Target, a response regulator transcription factor from Legionella: MKKIKLYIVDDNEAICDALFLLLNSVYKDQLELKIFNHPAHFLQQYSPEWDGCLIVDMNIPSMSGLELVQEIKSNPCKLKIFMMSGSAKESIINTQLNYGIDEFIEKPFKTDLFLEKITNLI

Starting binder, a nanobody (VHH): ELQLVESGGGLVQAGGSLTVSCAASGRTISRLIMGWSRQAPGKERELVAVIFSDGDTSYADTVKGRFTISRDNAKNTLYLQMNSLKPEDTAMYYCAAFDFADGGEQYWGQGTQVTVSG

A model of the two together, with the target as the first chain:
């Protein structure tokens, strides 16, 4: 059975819990989901062999989502990167600069658009 | 500045129904992600229902089909309608909100107790 591997890095516990419920309702038994409220905890477990999709919040106090992505992309990386951003300006800039980010969504977002973008990456 | 106050908890017989409310003040809730979490004695807090900014909803498997989350924008109030209640639904129920605008602040109420007997 092929698993859909998703990783979430966001310090907002409520949004993480909400996304957990949403993603499990859609992907059910196919879903393998890991949630990290701190970028450091993600980095402690991360291996370059991980594949799937990393959903990461741009605005994390200790280490921004972009800084996290830059850290893991310092070596070959198999993860598709899906960035959540609170600003449309940030989304446009990151896309233009080709920072190895595969998809963006501006918060607040529509759930069907969020799910559509994930489906296109996996 | 957003404040959340739960009410409507109480004692109910197994198989019964109960609605808990969360009155919000300080700002409107119409575009926030909001949810209900619960915590039983000796257990971890569990998010059981969420309503997204676009009105879409999701539920934990343990309550799916029995609980309904809804939002009344005119009253600035979040609801959880609980049907077919079981003793294992006994918990303190907390209202939560996530504000996207300025870095995703979390807001929590003080909770309302739901006790299911029988």
């Amino acid at each position: 059975m092929k698993k859909i591997k998703l990783y979430i890095v966001d310090d907002n516990e409520a949004i993480c819990d909400a996304l957990f419920l949403l993603l499990n309702s859609v992907y059910k038994d196919q879903l393998e989901l890991k949630i990290f409220n701190h970028p450091a905890h993600f980095l402690q477990q991360y291996s370059p062999e991980w594949d799937g999709c990393l959903i990461v919040d741009m605005n994390i106090p200790s280490m921004s989502g972009l800084e996290l992505v830059q850290e893991i992309k310092s070596n070959p990386c198999k993860l598709k990167i899906f960035m959540m951003s609170g600003s449309a300006k940030e989304s446009i800039i990151n896309t233009q600069l080709n920072y190895g980010i595969d998809e963006f969504i501006e918060k607040p977002f529509k759930t069907d658009l969020f799910l559509e973008k994930i489906t296109n990456l996996i | 500045e957003l404040q959340l106050v739960e009410s409507g908890g109480g004692l109910v017989q197994a198989g019964g129904s109960l609605t808990v409310s969360c009155a919000a003040s300080g700002r409107t809730i119409s575009r926030l992600i909001m949810g209900w979490s619960r915590q039983a004695p000796g257990k971890e807090r569990e998010l059981v229902a969420v309503i997204f900014s676009d009105g879409d909803t999701s539920y934990a498997d343990t309550v799916k089909g029995r609980f309904t989350i809804s939002r009344d924008n005119a009253k600035n109030t979040l609801y959880l309608q609980m049907n077919s209640l079981k003793p294992e639904d006994t918990a303190m129920y907390y209202c939560a909100a996530f504000d996207f605008a300025d870095g995703g602040e979390q807001y929590w109420g003080q909770g309302t107790q739901v006790t299911v007997s029988g």

The site spans a largely nonpolar target helix carrying Ala14, Ile15, Ala18, Leu21 and Leu22, nearby polar loops, and the stretch from Lys107 to Asp112. The nanobody meets it with CDR2, CDR3 and some framework. Numbering is sequential along each chain, following no antibody scheme. All structures and changes in binding come from computation rather than measurement.

## Variant 1

The pair p.Phe98Tyr/p.Phe100Leu is predicted to weaken binding relative to the starting design, our first incumbent. There, CDR3's Phe98 rests on target Ala14 and Ile15, and Phe100 on target Ile15, Lys107 and Pro108. The variant cannot be placed reliably, so the cause stays unclear.

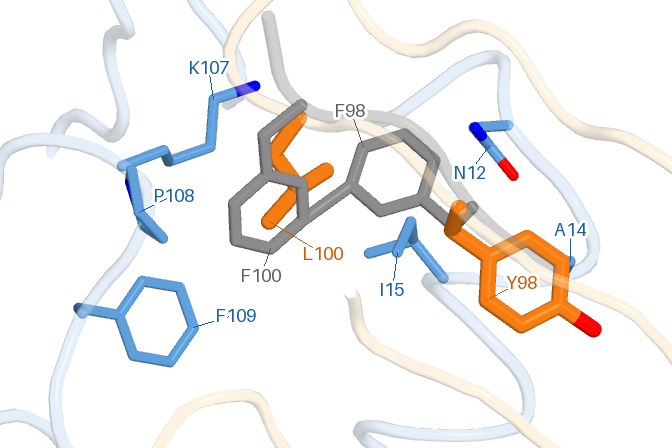
Substitutions p.Phe98Tyr/p.Phe100Leu, with old side chains gray, new ones orange, and target residues including Ala14, Ile15 and Lys107 blue. In every panel, a dashed line is a polar contact in that particular model; a bond that most other predictions lack is treated as absent in the text.

## Variant 2

In CDR3, p.Gln106Asn is predicted to improve binding greatly and is carried forward. The shorter amide still hydrogen-bonds to target Asn12 but stops packing against it and Ala14. Elsewhere, binder Asp61 gains a hydrogen bond to target Asn24 and binder Phe100 reaches target Met84, while binder Gly104 loses its backbone bond to Asn12. Perhaps the shorter side chain lets the whole nanobody settle differently.

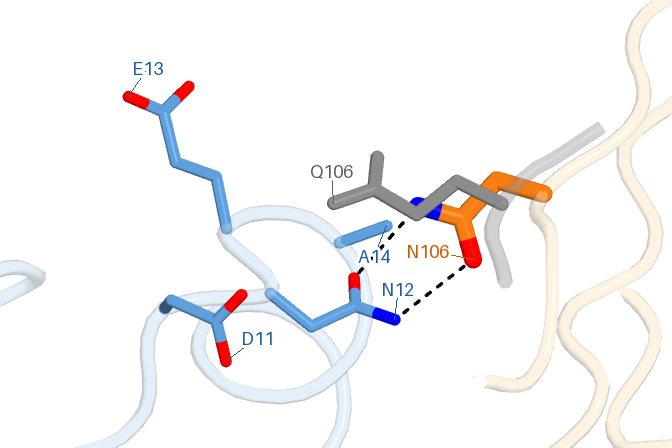
Substitution p.Gln106Asn beside target Asn12 and Ala14.

## Variant 3

Predicted binding hardly changes with p.Phe100Gln, and the incumbent stays. The ring lies against target Ile15, Met84, Lys107 and Phe109, whereas glutamine meets Pro108 and Phe109 and hydrogen-bonds to the latter's backbone. That bond may offset the lost nonpolar contact.

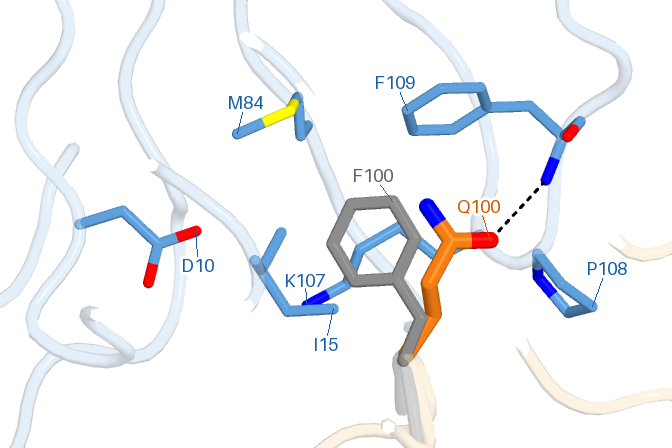
Substitution p.Phe100Gln among target Ile15, Met84, Pro108 and Phe109.

## Variant 4

In CDR2, p.Ser53Ile leaves predicted binding about level and is not kept. Serine only grazes target Phe109; isoleucine leans on target Pro108, a nonpolar contact that apparently adds little.

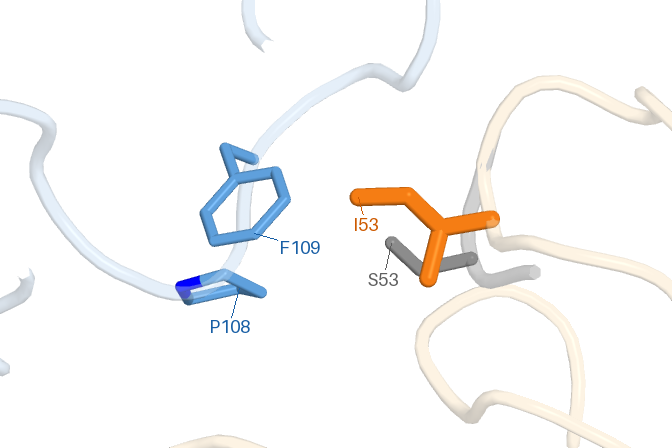
Substitution p.Ser53Ile near target Pro108 and Phe109.

## Variant 5

Together, p.Tyr59Trp/p.Phe100Trp are predicted to impair binding severely. Either residue at binder position 59 merely brushes target Leu21. Binder Trp100 reaches target Leu19 in place of Met84, and binder Asp61 loses its bond to target Asn24. The larger rings may shift the nanobody, though neither is tested alone.

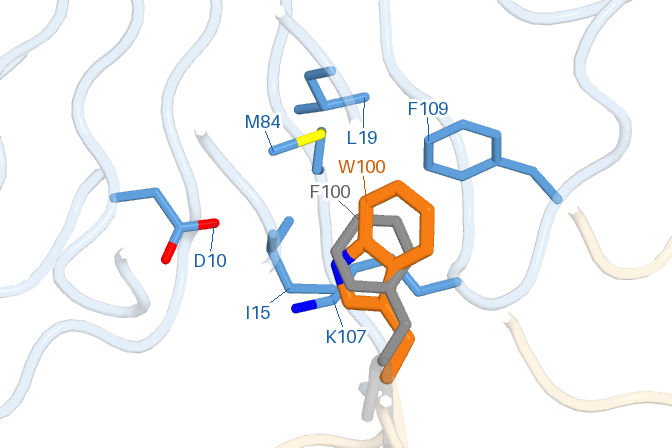
Substitution p.Phe100Trp among target Ile15, Leu19, Met84 and Phe109.

## Variant 6

The CDR2 pair p.Ser53Gln/p.Ser58Ala is predicted to strengthen binding, giving a new incumbent. Gln53 hydrogen-bonds to the backbone of target Phe109, a residue serine scarcely reaches. Ala58 keeps the contact with target Leu21 while shedding a hydroxyl, which plausibly suits that nonpolar neighbor. Either substitution could supply the gain.

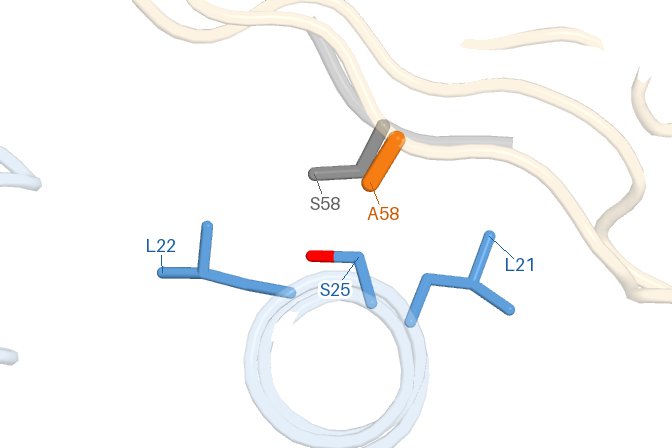
Substitution p.Ser58Ala beside target Leu21, Leu22 and Ser25.

## Variant 7

Enlarging a CDR3 ring through p.Phe98Trp is predicted to weaken binding. The incumbent's phenylalanine sits on target Ala14, and tryptophan adds Ile15. These contacts do not explain the loss, although indole may fit awkwardly against the helix.

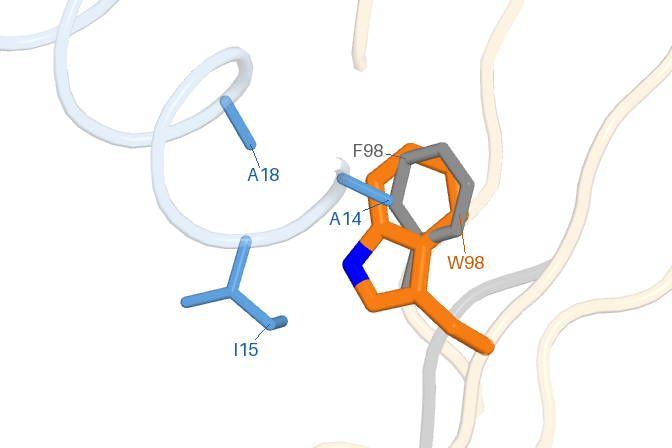
Substitution p.Phe98Trp facing target Ala14, Ile15 and Ala18.

## Variant 8

With p.Asp54Tyr, predicted binding is essentially unchanged, so aspartate stays. In CDR2, it hydrogen-bonds to the side chain and backbone of target Thr111. Tyrosine instead lies along target Pro108, Phe109 and Lys110, and binder Gln53 loses its bond to Phe109. Broader packing seems to compensate for the missing bonds.

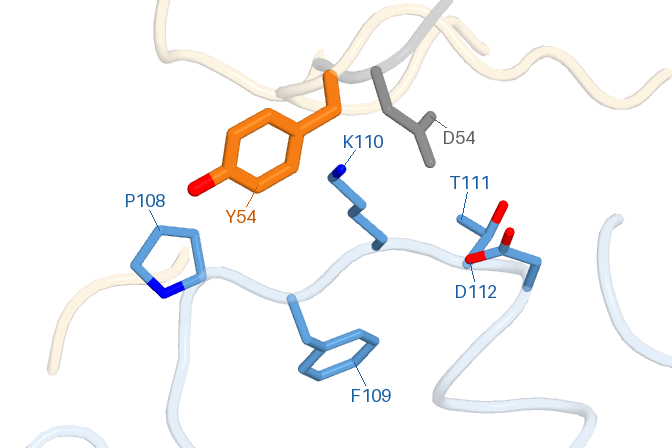
Substitution p.Asp54Tyr alongside target Pro108 through Asp112.

## Variant 9

No appreciable change in binding is predicted for p.Tyr59Asn, which is set aside. Both side chains only skim target Leu21, suggesting a peripheral position. Binder Lys64 approaches the similarly charged target Lys28 without evident cost.

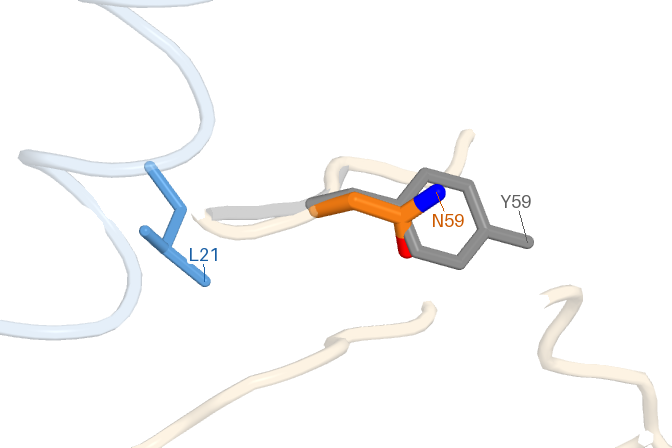
Substitution p.Tyr59Asn near target Leu21.

## Variant 10

In CDR2, p.Phe52Lys/p.Asp56His is predicted to weaken binding sharply. The incumbent's Phe52 covers target Ala18, Leu22 and Thr111, and its Asp56 hydrogen-bonds to that threonine. No trustworthy pose emerges for the variant, but placing a charge on this largely nonpolar patch is probably costly.

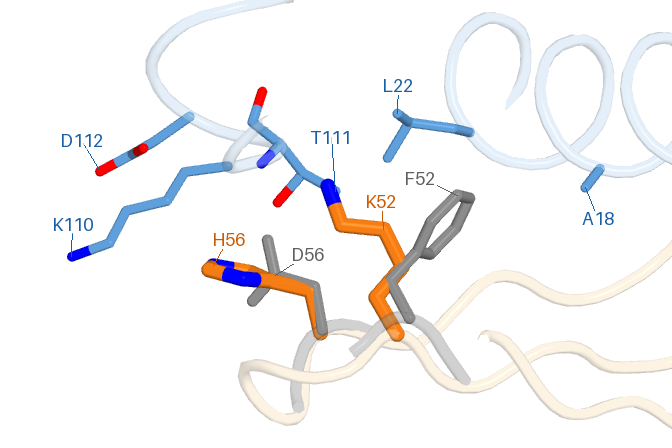
Substitutions p.Phe52Lys/p.Asp56His, overlaid on the incumbent's pose, near target Ala18, Leu22 and Thr111.

## Variant 11

Combining CDR1 and CDR3 changes, p.Ile33Asn/p.Asn106Ser is predicted to impair binding. Binder Ile33 lightly touches target Ile15 and Ala18, while Asn33 makes no lasting contact. Binder Ser106, perhaps too short, loses the hydrogen bond to target Asn12. Both losses may contribute.

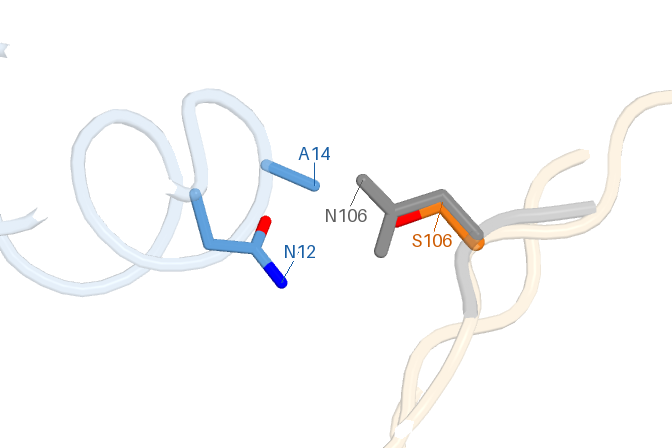
Substitution p.Asn106Ser beside target Asn12 and Ala14.

## Variant 12

Binding is predicted to weaken greatly with p.Asp54Arg/p.Asp102Tyr. Binder Arg54 trades the hydrogen bonds to target Thr111 for a salt bridge with Asp112. In CDR3, Asp102 forms a salt bridge with target Lys107 and hydrogen-bonds to target Asn59 and the Gly86 backbone. Tyrosine retains only packing against Asn59 and Gly86, and losing that polar network likely contributes.

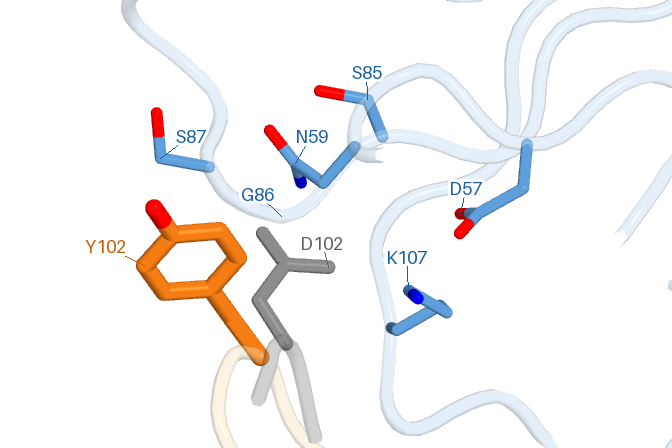
Substitution p.Asp102Tyr among target Asn59, Gly86 and Lys107.

## Variant 13

The pair p.Phe52Met/p.Asp102Ser is predicted to impair binding heavily. Binder Met52 loses target Ala18 and hardly reaches Leu22 or Thr111, while binder Ser102 keeps only the bond to target Asn59. Binder Gln53 and Asp56 also lose hydrogen bonds, so both loops appear to loosen.

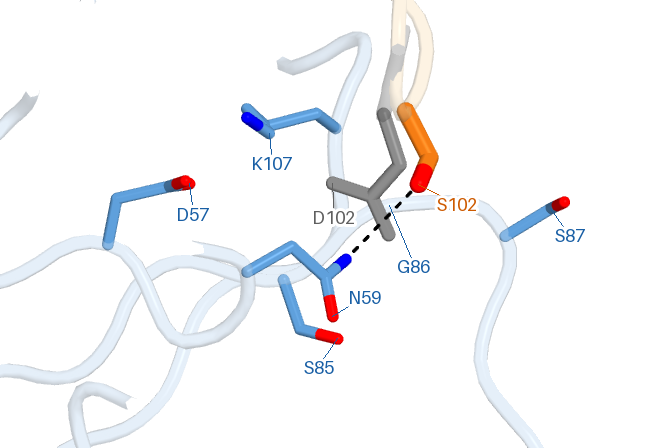
Substitution p.Asp102Ser near target Asn59, Gly86 and Lys107.

## Variant 14

Removing two rings with p.Phe52Ala/p.Phe98Met is predicted to weaken binding severely. In the incumbent, they cover target Ala14, Ala18, Leu22 and Thr111 between them. The variant's placement is uncertain, so lost nonpolar coverage is only a plausible explanation.

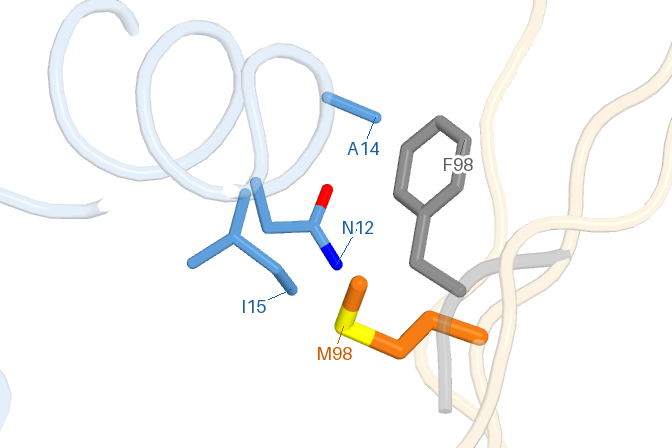
Substitution p.Phe98Met, overlaid on the incumbent's pose, beside target Asn12, Ala14 and Ile15.

## Variant 15

Introducing p.Ala58Val/p.Gly104Asp is predicted to impair binding. Valine adds target Leu22 to the Leu21 contact. Where glycine grazes target Asn12, binder Asp104 bonds to it through its backbone and pairs with target Lys107, but sits near target Asp10 and Asp57. Repulsion, plus the loss of binder Asp61's bond to target Asn24, may outweigh the gains.

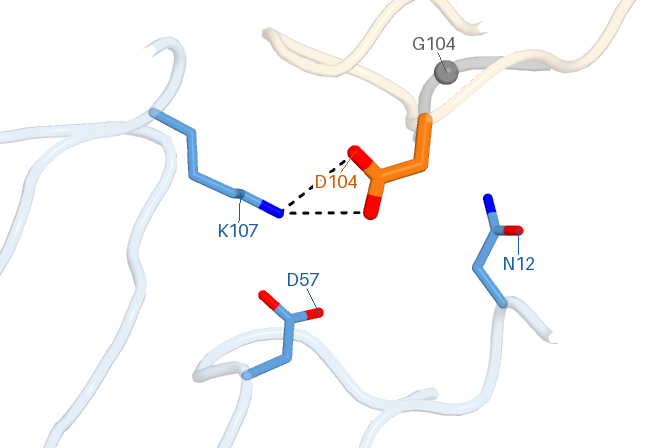
Substitution p.Gly104Asp among target Asn12, Asp57 and Lys107.

## Variant 16

The combination p.Leu32Phe/p.Asp56Ala is predicted to improve binding and is carried forward. In CDR1, neither Leu32 nor Phe32 contacts the target consistently. Binder Ala56 still touches target Thr111 but cannot keep aspartate's hydrogen bond, and binder Gln53 loses its bond to target Phe109. The contacts leave this gain unexplained.

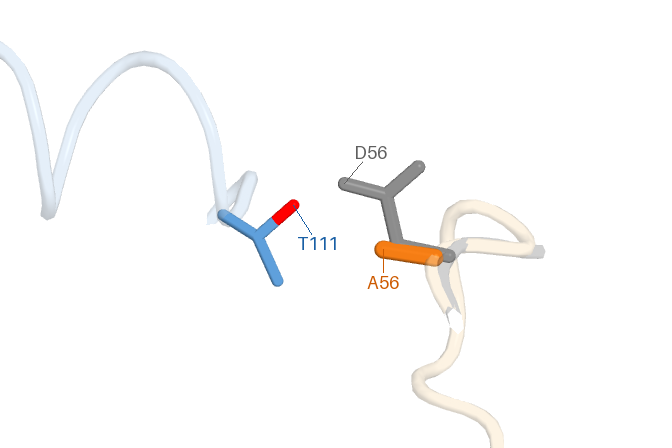
Substitution p.Asp56Ala beside target Thr111.

## Variant 17

Within CDR2, p.Phe52Met/p.Ala58Phe is predicted to weaken binding. Methionine keeps target Leu22 but loses Ala18 and Thr111, while binder Phe58 extends beyond target Leu21 to Leu22, Ser25 and Thr111. A ring at 58 seemingly cannot replace one at 52.

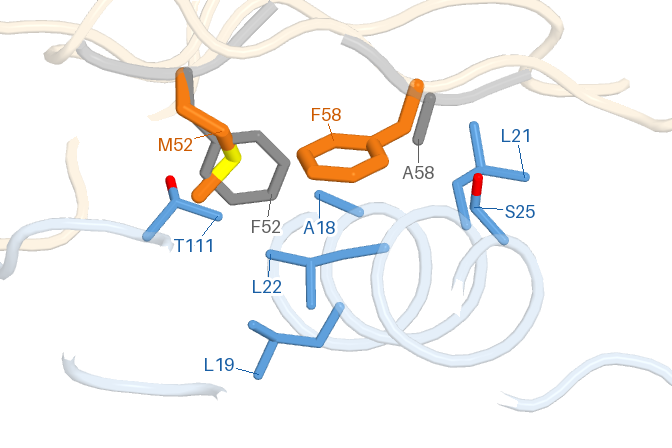
Substitutions p.Phe52Met/p.Ala58Phe facing target Ala18, Leu21, Leu22, Ser25 and Thr111.

## Variant 18

Making p.Phe52Asn/p.Asp102Leu is predicted to impair binding greatly. The variant has no dependable pose. Judging from the incumbent, both substitutions mismatch their surroundings: an amide replaces the ring on target Ala18 and Leu22, and a hydrocarbon replaces the charge paired with target Lys107.

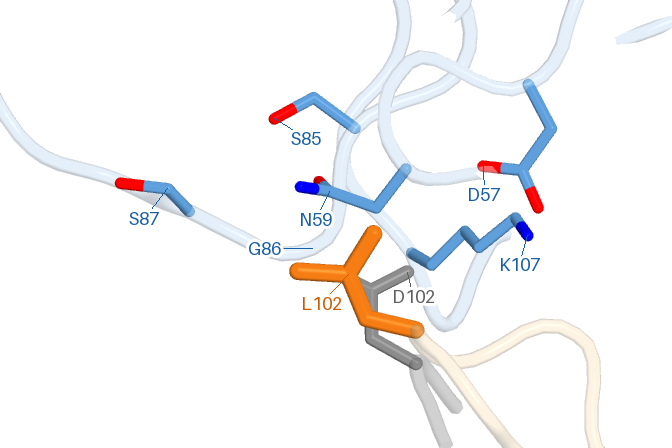
Substitution p.Asp102Leu near target Asn59, Gly86 and Lys107.

## What the predictions favor

The best design overall is variant 16: ELQLVESGGGLVQAGGSLTVSCAASGRTISRFIMGWSRQAPGKERELVAVIFQDGATAYADTVKGRFTISRDNAKNTLYLQMNSLKPEDTAMYYCAAFDFADGGENYWGQGTQVTVSG

It carries p.Leu32Phe/p.Ser53Gln/p.Asp56Ala/p.Ser58Ala/p.Gln106Asn, has a confidently modelled interface, and is predicted to bind far better than the start.

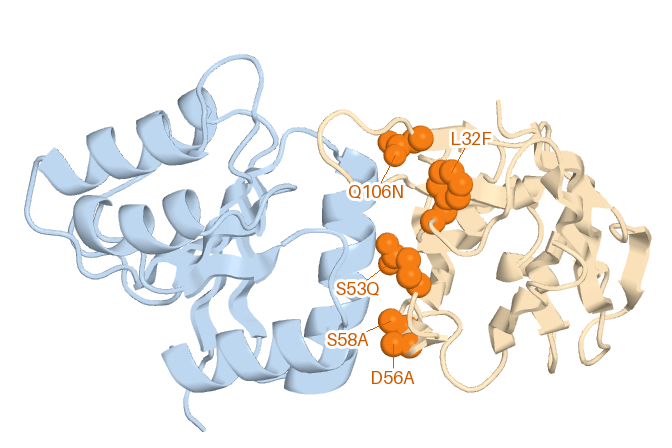
The final complex, with the target pale blue, the binder pale orange and side chains that differ from the start as orange spheres.

Over the target helix, the predictions favor a nonpolar binder surface: Phe52 and Phe98, alongside the unvaried Leu47 and Val50. Alanine suits binder positions 56 and 58, though each arrives with a second substitution. Toward the target loops, they favor short polar side chains, with binder Asn106 bonding to target Asn12 and binder Asp102 engaging target Asn59, Gly86 and Lys107. Support for Asn106 is direct, whereas Phe52 and Asp102 are only ever replaced in double substitutions.

Binder position 100 accepts phenylalanine or glutamine, and 54 aspartate or tyrosine, apparently trading packing against hydrogen bonds. The predictions discourage tryptophan at 98 and, on paired evidence, tryptophan at 100, larger residues at 58, aspartate at 104, and removing the ring at 52 or the charge at 102.